Biochemist: The target is a protein annotated as argininosuccinate lyase, from Gemmatimonadota, possibly just one domain of it.

Target sequence: MIKTTLFAAALLVTMIVPSRPATPSPLDFALVNKTGMTVTHVYVSPTHEDHWGEDIMEEDVLPNNETVDIEFDTKETVCSWDLKVTDSDGDEVEWEALNLCKASKITLKYENKKPTAIVE

Starting minibinder: KEEPRYAIYARRDGDLYRVYFRDYERDEEPELIATLDADGFAAFLERVDGYPIIRVRSERFDPYFLNRRAAQ

The predicted pose of the binder on its target:
Amino acid sequence: MIKTTLFAAALLVTMIVPSRPATPSPLDFALVNKTGMTVTHVYVSPTHEDHWGEDIMEEDVLPNNETVDIEFDTKETVCSWDLKVTDSDGDEVEWEALNLCKASKITLKYENKKPTAIVE
Amino acid sequence: KEEPRYAIYARRDGDLYRVYFRDYERDEEPELIATLDADGFAAFLERVDGYPIIRVRSERFDPYFLNRRAAQ
């Protein structure tokens, strides 16, 4: 009885699948912060557009060595996107024309005082 | 590119969804504008469907965002 109750509880926990969108988008990626700084703002938009989207961190931050999953609406069909981040020192860095259709992870680093994005 | 002036975003809180509004030109805290159950949140999303949504997930939070970069 006790073992059965524990197994039932564990099954209930594992059946609570994270509330992901029903259809994953090929644009979805993990953003990994390896800069040594805290990322305080993140903006994305298609490369051809003149406006950034909303700050998708909003009330939250991405600490050094942490990862967030960025999930796109399946209505988004363009592959080329720009990315802008702001760190805790107020510095802004932009990367243009990232092919999100061929990327699943973007790692942000500082190397020799140079901001770098590693796209996988 | 031009940054947005406003944000409308939602956070899940148990069985509820809290919708916030923020005006970045005013140095104020976000305003809670709605607390919705699942049916109300689905209806809310139908009303704002003209703007693509980006969802950010981590173990610490699971907010929904409305990406308001629409062409004019």

What is the site like?

Structural biologist: It is an acidic surface of strands and loops, including the target's Glu49, Glu54, Glu58, Asp60 and Glu76. A binder strand pairs with the target's backbone at Asp69, Glu71 and Asp73. All structures and outcomes here are predicted, and none is measured.

Biochemist: The first candidate changes proline 4 to phenylalanine. The proline rests against the target's Trp52 and Gly53. What happens?

Structural biologist: It is far less likely to bind, by the model, which cannot place it reliably. Perhaps the ring is too bulky, or the binder's N-terminal loop needs proline's stiffness.

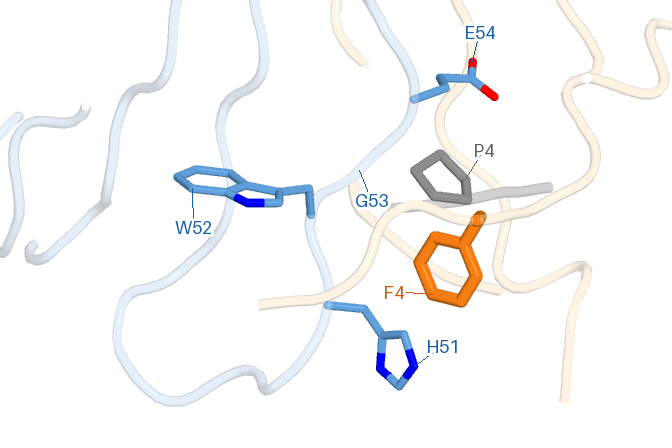
Proline 4 to phenylalanine near the target's Trp52 and Gly53, with the old side chain gray, the new one orange and target residues blue. Each close-up shows one of several predicted models, with close polar atoms joined by dashes; the text follows the consensus of the predictions, so the two can differ.

Biochemist: What about proline 4 to lysine, arginine 60 to serine and phenylalanine 61 to tryptophan? Besides the proline's contacts, Arg60 bonds to the target's Glu66 and Val61 backbone, and Phe61 touches its Asp60.

Structural biologist: That scores far below the start, with no dependable pose. Losing the proline again is a plausible cause, but the other substitutions could contribute.

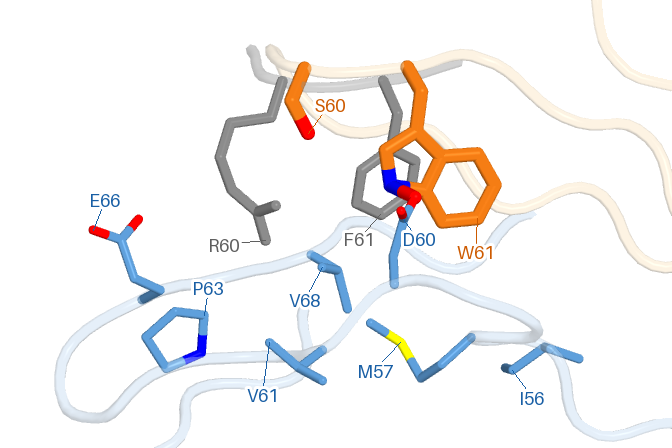
Phenylalanine 61 to tryptophan and arginine 60 to serine, near the target's Asp60, Val61 and Glu66.

Biochemist: Take glutamate 2 to glutamine, phenylalanine 65 to leucine and leucine 66 to alanine. Glu2 bonds to the target's Asp50, His51 and Trp52, Phe65 lies against its Ile56 and Glu58, and Leu66's backbone bonds to its Glu54.

Structural biologist: Binding is much less likely, by the model, and the placement is uncertain. Shrinking neighbouring hydrophobic residues may weaken packing, though no substitution can be singled out.

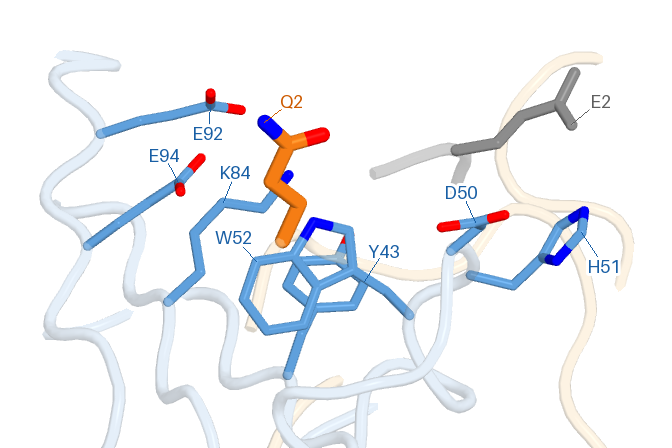
Glutamate 2 to glutamine, overlaid on the earlier pose near the target's Asp50, His51 and Trp52.

Biochemist: And proline 52 to arginine? That proline touches the target's Glu76.

Structural biologist: It scores above the start and becomes the running best. The arginine forms salt bridges with the target's Glu49 and Glu76 and lies against its Pro46 and Trp81, while the binder's Arg69 lets go of Glu49. A long, positive side chain seems well suited to reaching both carboxylates.

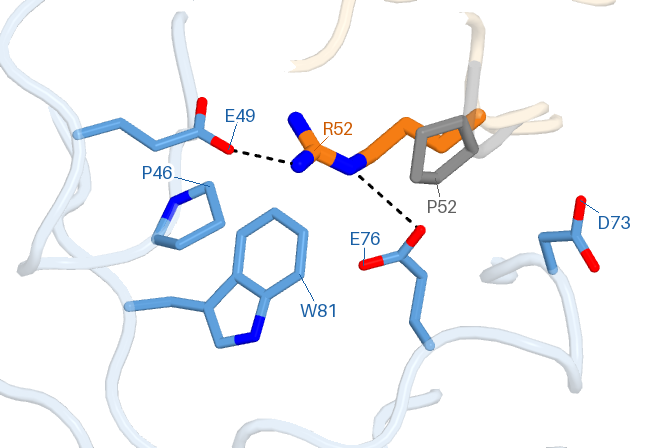
Proline 52 to arginine, overlaid on the new pose with the target's Pro46, Glu49, Glu76 and Trp81.

Biochemist: On that design, how does lysine 1 to tyrosine fare? The lysine hydrogen-bonds to the target's Ser45 and the backbone of Pro46 and Glu49, touches its Trp52, and pairs with its Asp82.

Structural biologist: It falls far below the running best, and no convincing complex emerges. Lysine's amine can donate several hydrogen bonds while balancing an acid, which a bulky, neutral tyrosine probably cannot replace.

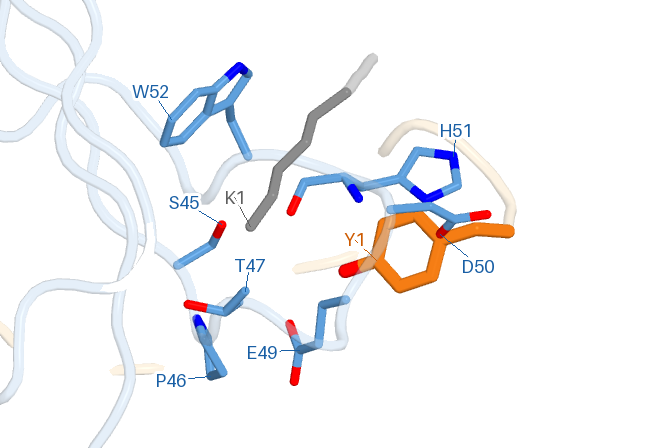
Lysine 1 to tyrosine, overlaid on the earlier pose near the target's Ser45, Pro46, Glu49 and Trp52.

Biochemist: Now proline 63 to lysine. This proline has no lasting contact with the target.

Structural biologist: This candidate is far more likely to bind, by the model, and is the new running best. The lysine forms a salt bridge with the target's Asp60 and hydrogen-bonds to the backbone of its Met57 and Glu58. It appears to fill an unused spot where oxygens can surround a positive charge.

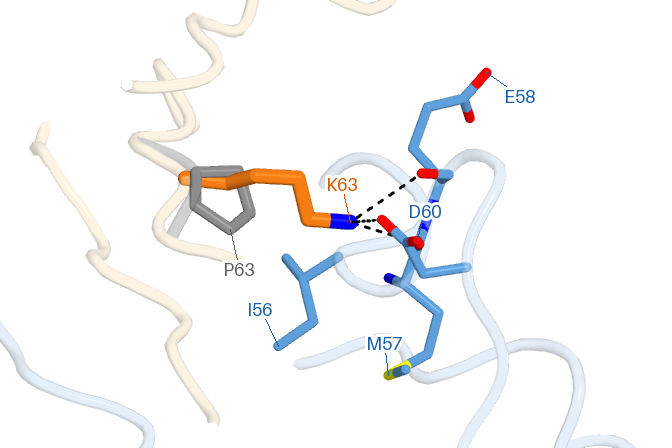
Proline 63 to lysine, with the target's Met57, Glu58 and Asp60.

Biochemist: Consider alanine 7 to threonine, arginine 57 to phenylalanine and leucine 66 to phenylalanine. Ala7 and Leu66 meet the target's Glu54, while Arg57 pairs backbones with its Asp69 and forms a salt bridge with its Glu71.

Structural biologist: It scores about level, so the running best stays. Thr7 still touches the target's Glu54, but Phe66 only grazes it. Phe57 keeps the backbone bond and rests on the target's Asp69 and Glu71, suggesting that strand pairing matters more here than the salt bridge.

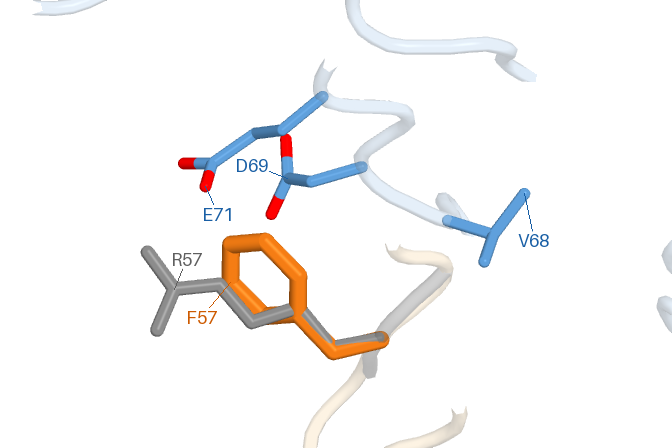
Arginine 57 to phenylalanine, with the target's Asp69 and Glu71.

Biochemist: What of aspartate 49 to serine? In the running best, that aspartate has no regular partner on the target.

Structural biologist: The model finds it about as likely to bind, and it is not kept. The serine finds no partner either, so the charge here probably matters little.

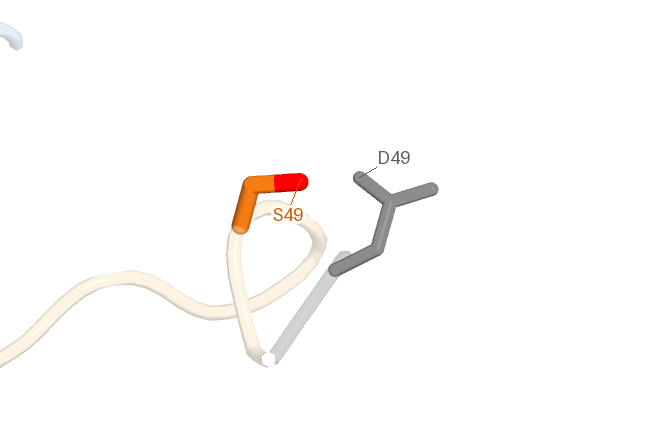
Aspartate 49 to serine, overlaid on the new pose, with no target residue near enough to draw.

Biochemist: Then come alanine 7 to serine, asparagine 67 to aspartate and alanine 70 to glutamate. Ala7 touches the target's Glu54, Asn67 brushes its Val44, Gly53 and Glu54, and Ala70 touches its Glu49.

Structural biologist: Together they score above the running best, and all are carried forward. Ser7 hydrogen-bonds to the target's Glu54, while Asp67 remains marginal. Glu70 bonds to the target's His51 side chain and the backbone of Asp50 and His51. Those bonds may outweigh its closeness to the target's acidic Glu49 and Asp50, but the credit cannot be divided among the substitutions.

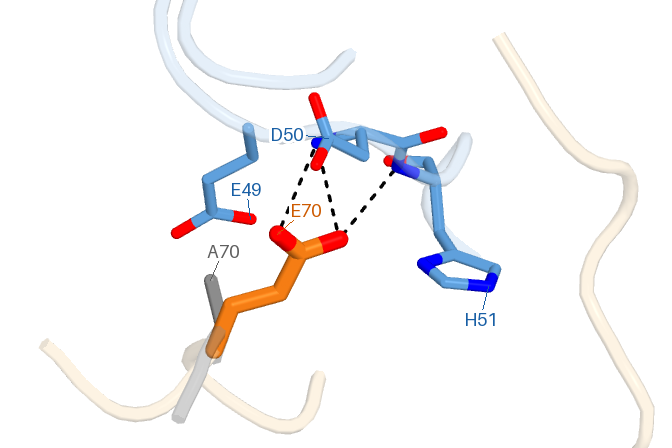
Alanine 70 to glutamate, with the target's Glu49, Asp50 and His51.

Biochemist: How about alanine 71 to proline? The alanine makes no consistent target contact.

Structural biologist: The score hardly moves, and the running best stands. The proline also stays clear, although the binder's Gln72 now touches the target's His48. This end of the chain seems to tolerate stiffening.

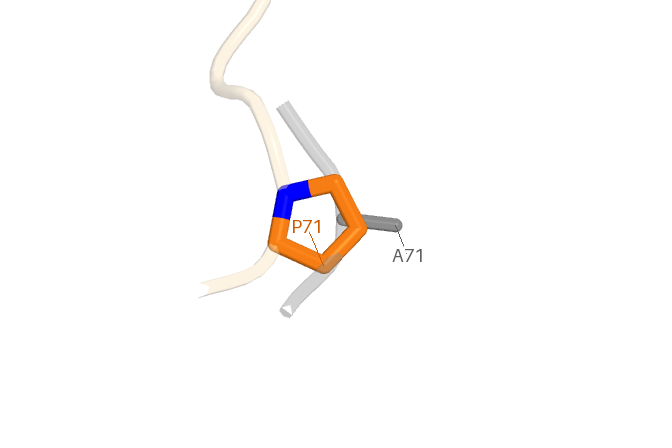
Alanine 71 to proline, with no target residue close enough to show.

Biochemist: And arginine 52 to glutamate? The arginine bridges the target's Glu49 and Glu76 and touches its Pro46 and Trp81.

Structural biologist: By the model, it is less likely to bind, so the arginine stays. The glutamate loses those contacts and hydrogen-bonds to the target's Thr74 instead. Since arginine also outscores proline here, positive charge and reach probably matter.

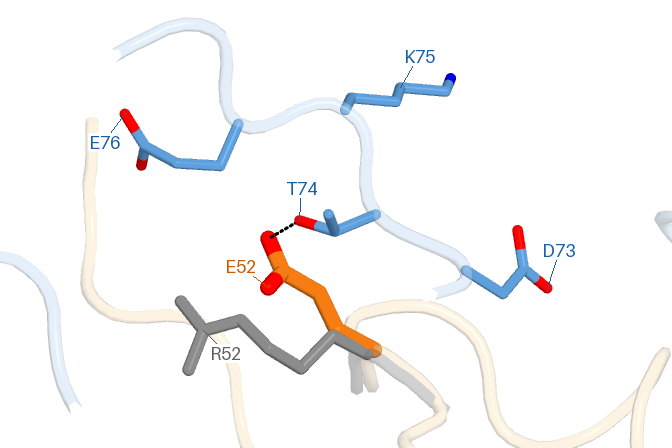
Arginine 52 to glutamate, overlaid on the new pose near the target's Thr74 and Glu76.

Biochemist: Another candidate combines proline 4 to phenylalanine, tyrosine 9 to isoleucine and aspartate 49 to serine. Pro4 now touches the target's Tyr43, Gly53 and Glu54, Tyr9 lies against its Glu58, and Asp49 is free.

Structural biologist: It lands far below the running best. Phe4 sits against the target's His51 instead, Ile9 still touches its Glu58, and Ser49's backbone bonds to its Lys75. The earlier single substitutions make Phe4 a stronger suspect than Ser49, with Ile9's share unresolved.

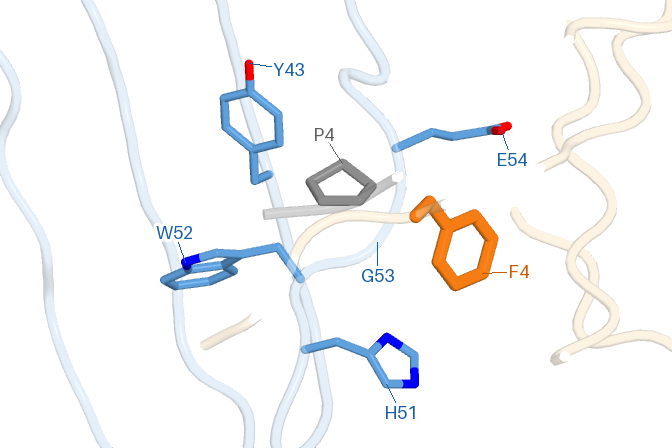
Proline 4 to phenylalanine, with the target's Tyr43, His51, Gly53 and Glu54.

Biochemist: What does tyrosine 9 to isoleucine do alone, at that contact with the target's Glu58?

Structural biologist: It scores below the running best, though less severely. Isoleucine keeps the contact, but the binder's Arg22 loses its salt bridge to that glutamate while Arg11 and Lys63 gain one. The tyrosine may help organize this charged patch.

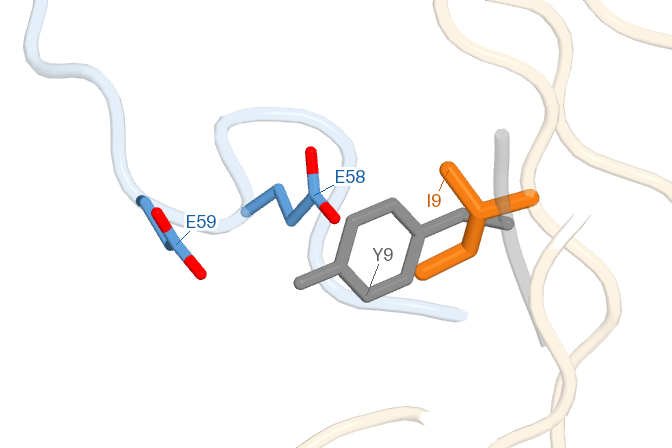
Tyrosine 9 to isoleucine, with the target's Glu58 and Glu59.

Biochemist: Next is phenylalanine 44 to leucine, in the binder's helix, with no persistent target contact.

Structural biologist: It scores much the same and is not adopted. Leucine also stays off the target, and presumably serves the fold about as well.

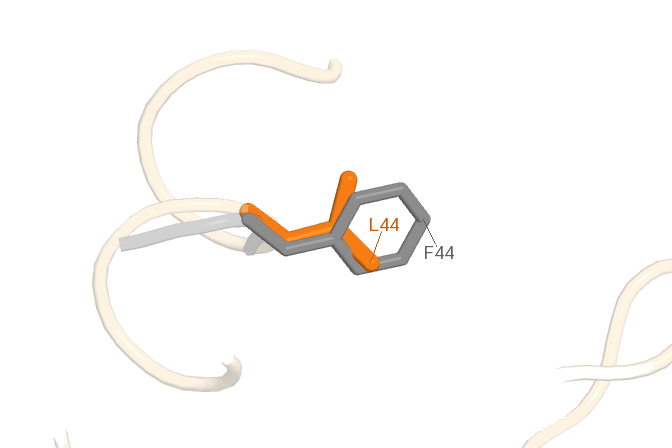
Phenylalanine 44 to leucine, with no target residue within drawing distance.

Biochemist: What about arginine 12 to histidine, arginine 60 to isoleucine and leucine 66 to glutamate? Arg12 skims the target's Pro18, Arg60 pairs with its Glu66, and Leu66's backbone bonds to its Glu54.

Structural biologist: The model makes this far less likely to bind and settles on no trustworthy pose. Removing arginines and adding an acid plausibly works against so negative a surface, but the individual effects are unknown.

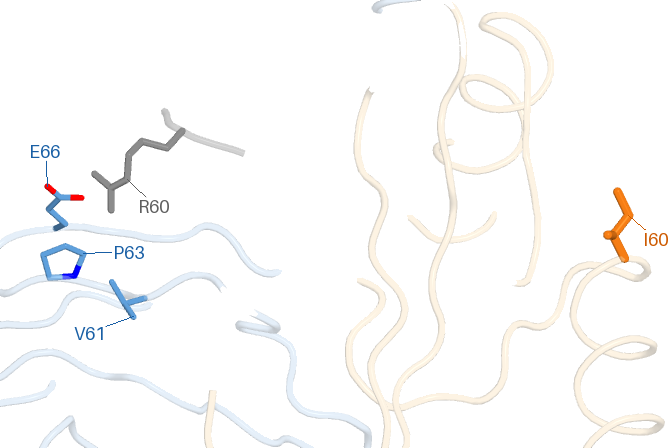
Arginine 60 to isoleucine, overlaid on the earlier pose near the target's Val61, Pro63 and Glu66.

Biochemist: And phenylalanine 65 to tyrosine? The ring lies against the target's Glu54, Ile56 and Glu58.

Structural biologist: It comes out roughly even, leaving the running best unchanged. Tyrosine hydrogen-bonds to the backbone of the target's Ile56 but loses contact with its Glu58, so gain and loss may cancel.

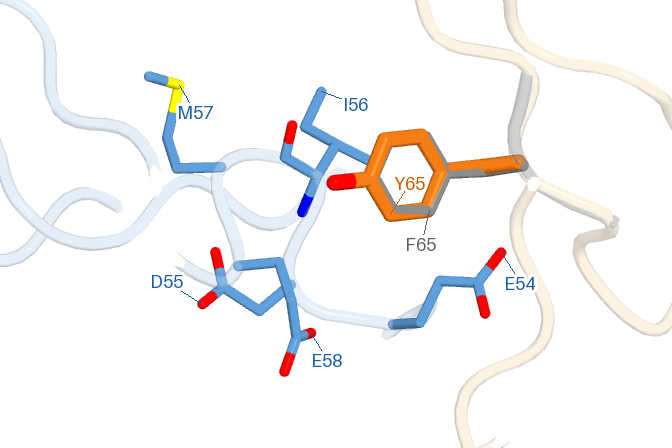
Phenylalanine 65 to tyrosine, with the target's Glu54, Ile56 and Glu58.

Biochemist: How does arginine 11 to glutamine fare? The arginine has a salt bridge to the target's Asp60.

Structural biologist: Binding is about equally likely, by the model, and the running best holds. Glutamine makes no stable contact. The bridge may be dispensable because the binder's Lys63 also pairs with that aspartate.

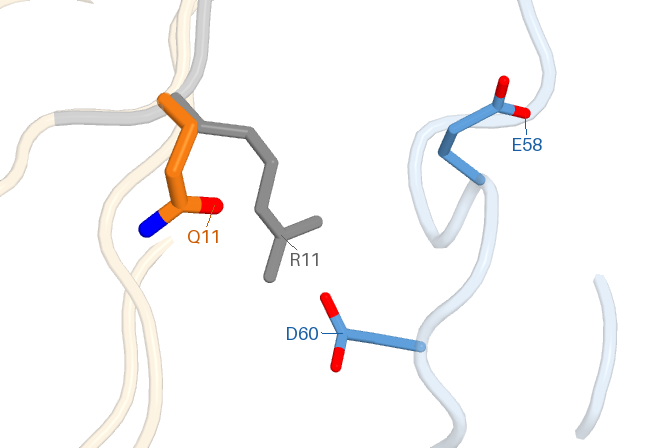
Arginine 11 to glutamine, with the target's Glu58 and Asp60.

Biochemist: Take tyrosine 6 to arginine, phenylalanine 21 to valine and isoleucine 54 to leucine. Tyr6 grazes the target's Glu54, Phe21 has no regular contact, and Ile54 rests on the target's Phe72.

Structural biologist: They score on a par with the running best and are not retained. Each new residue behaves much like its predecessor, with Leu54 preserving the hydrophobic contact. Arg6 hardly reaches the target, which may be why its charge brings no evident gain.

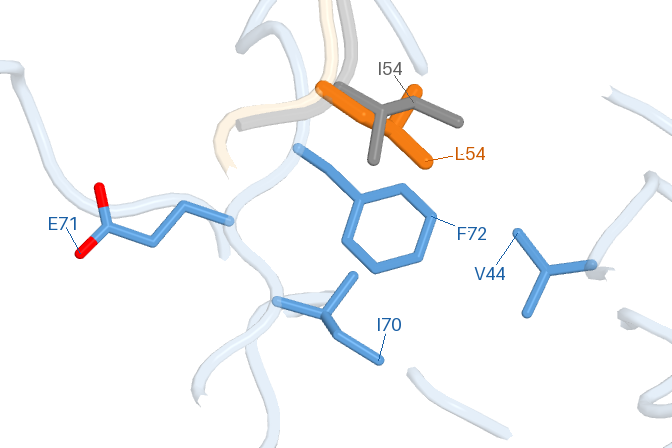
Isoleucine 54 to leucine, with the target's Ile70 and Phe72.

Biochemist: Which design is best overall?

Structural biologist: The one carrying proline 52 to arginine, proline 63 to lysine, alanine 7 to serine, asparagine 67 to aspartate and alanine 70 to glutamate. It scores far above the start, with a confidently predicted interface.

Final sequence: KEEPRYSIYARRDGDLYRVYFRDYERDEEPELIATLDADGFAAFLERVDGYRIIRVRSERFDKYFLDRREAQ

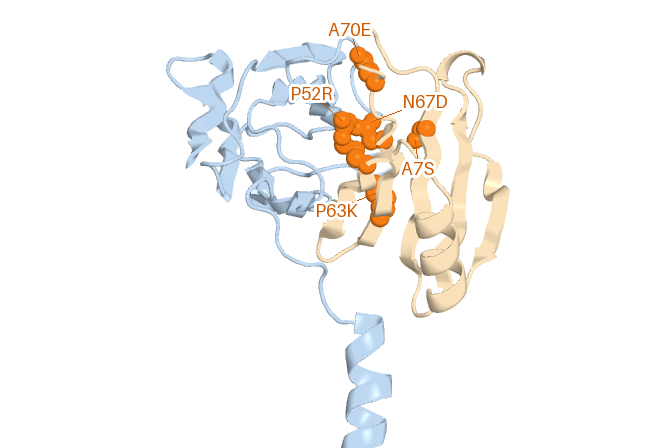
The final complex, with the target pale blue, the binder pale orange and side chains that differ from the start as orange spheres.

Biochemist: So what does this target want from a binder?

Structural biologist: The predictions favor long, positive side chains placed among the target's oxygens: Lys1 at its Ser45 and Asp82, Arg52 between its Glu49 and Glu76, and Lys63 at its Asp60 and nearby backbone. They also favor keeping Pro4 and Tyr9. The best design pairs binder residues 53, 55 and 57 with the target's strand edge, holds a hydrophobic residue at 54 against the target's Phe72, and has an aromatic ring at 65 against its Ile56. Ser7, Asp67 and Glu70 are supported only as a group.

The predictions argue against aromatic residues replacing Lys1 or Pro4, an acid at binder position 52, and isoleucine at 9. Removing Arg60 or putting alanine or glutamate at 66 looks risky, though those substitutions appear only in combinations. Not every salt bridge seems essential, and positive charge appears to help most where it reaches several partners at once.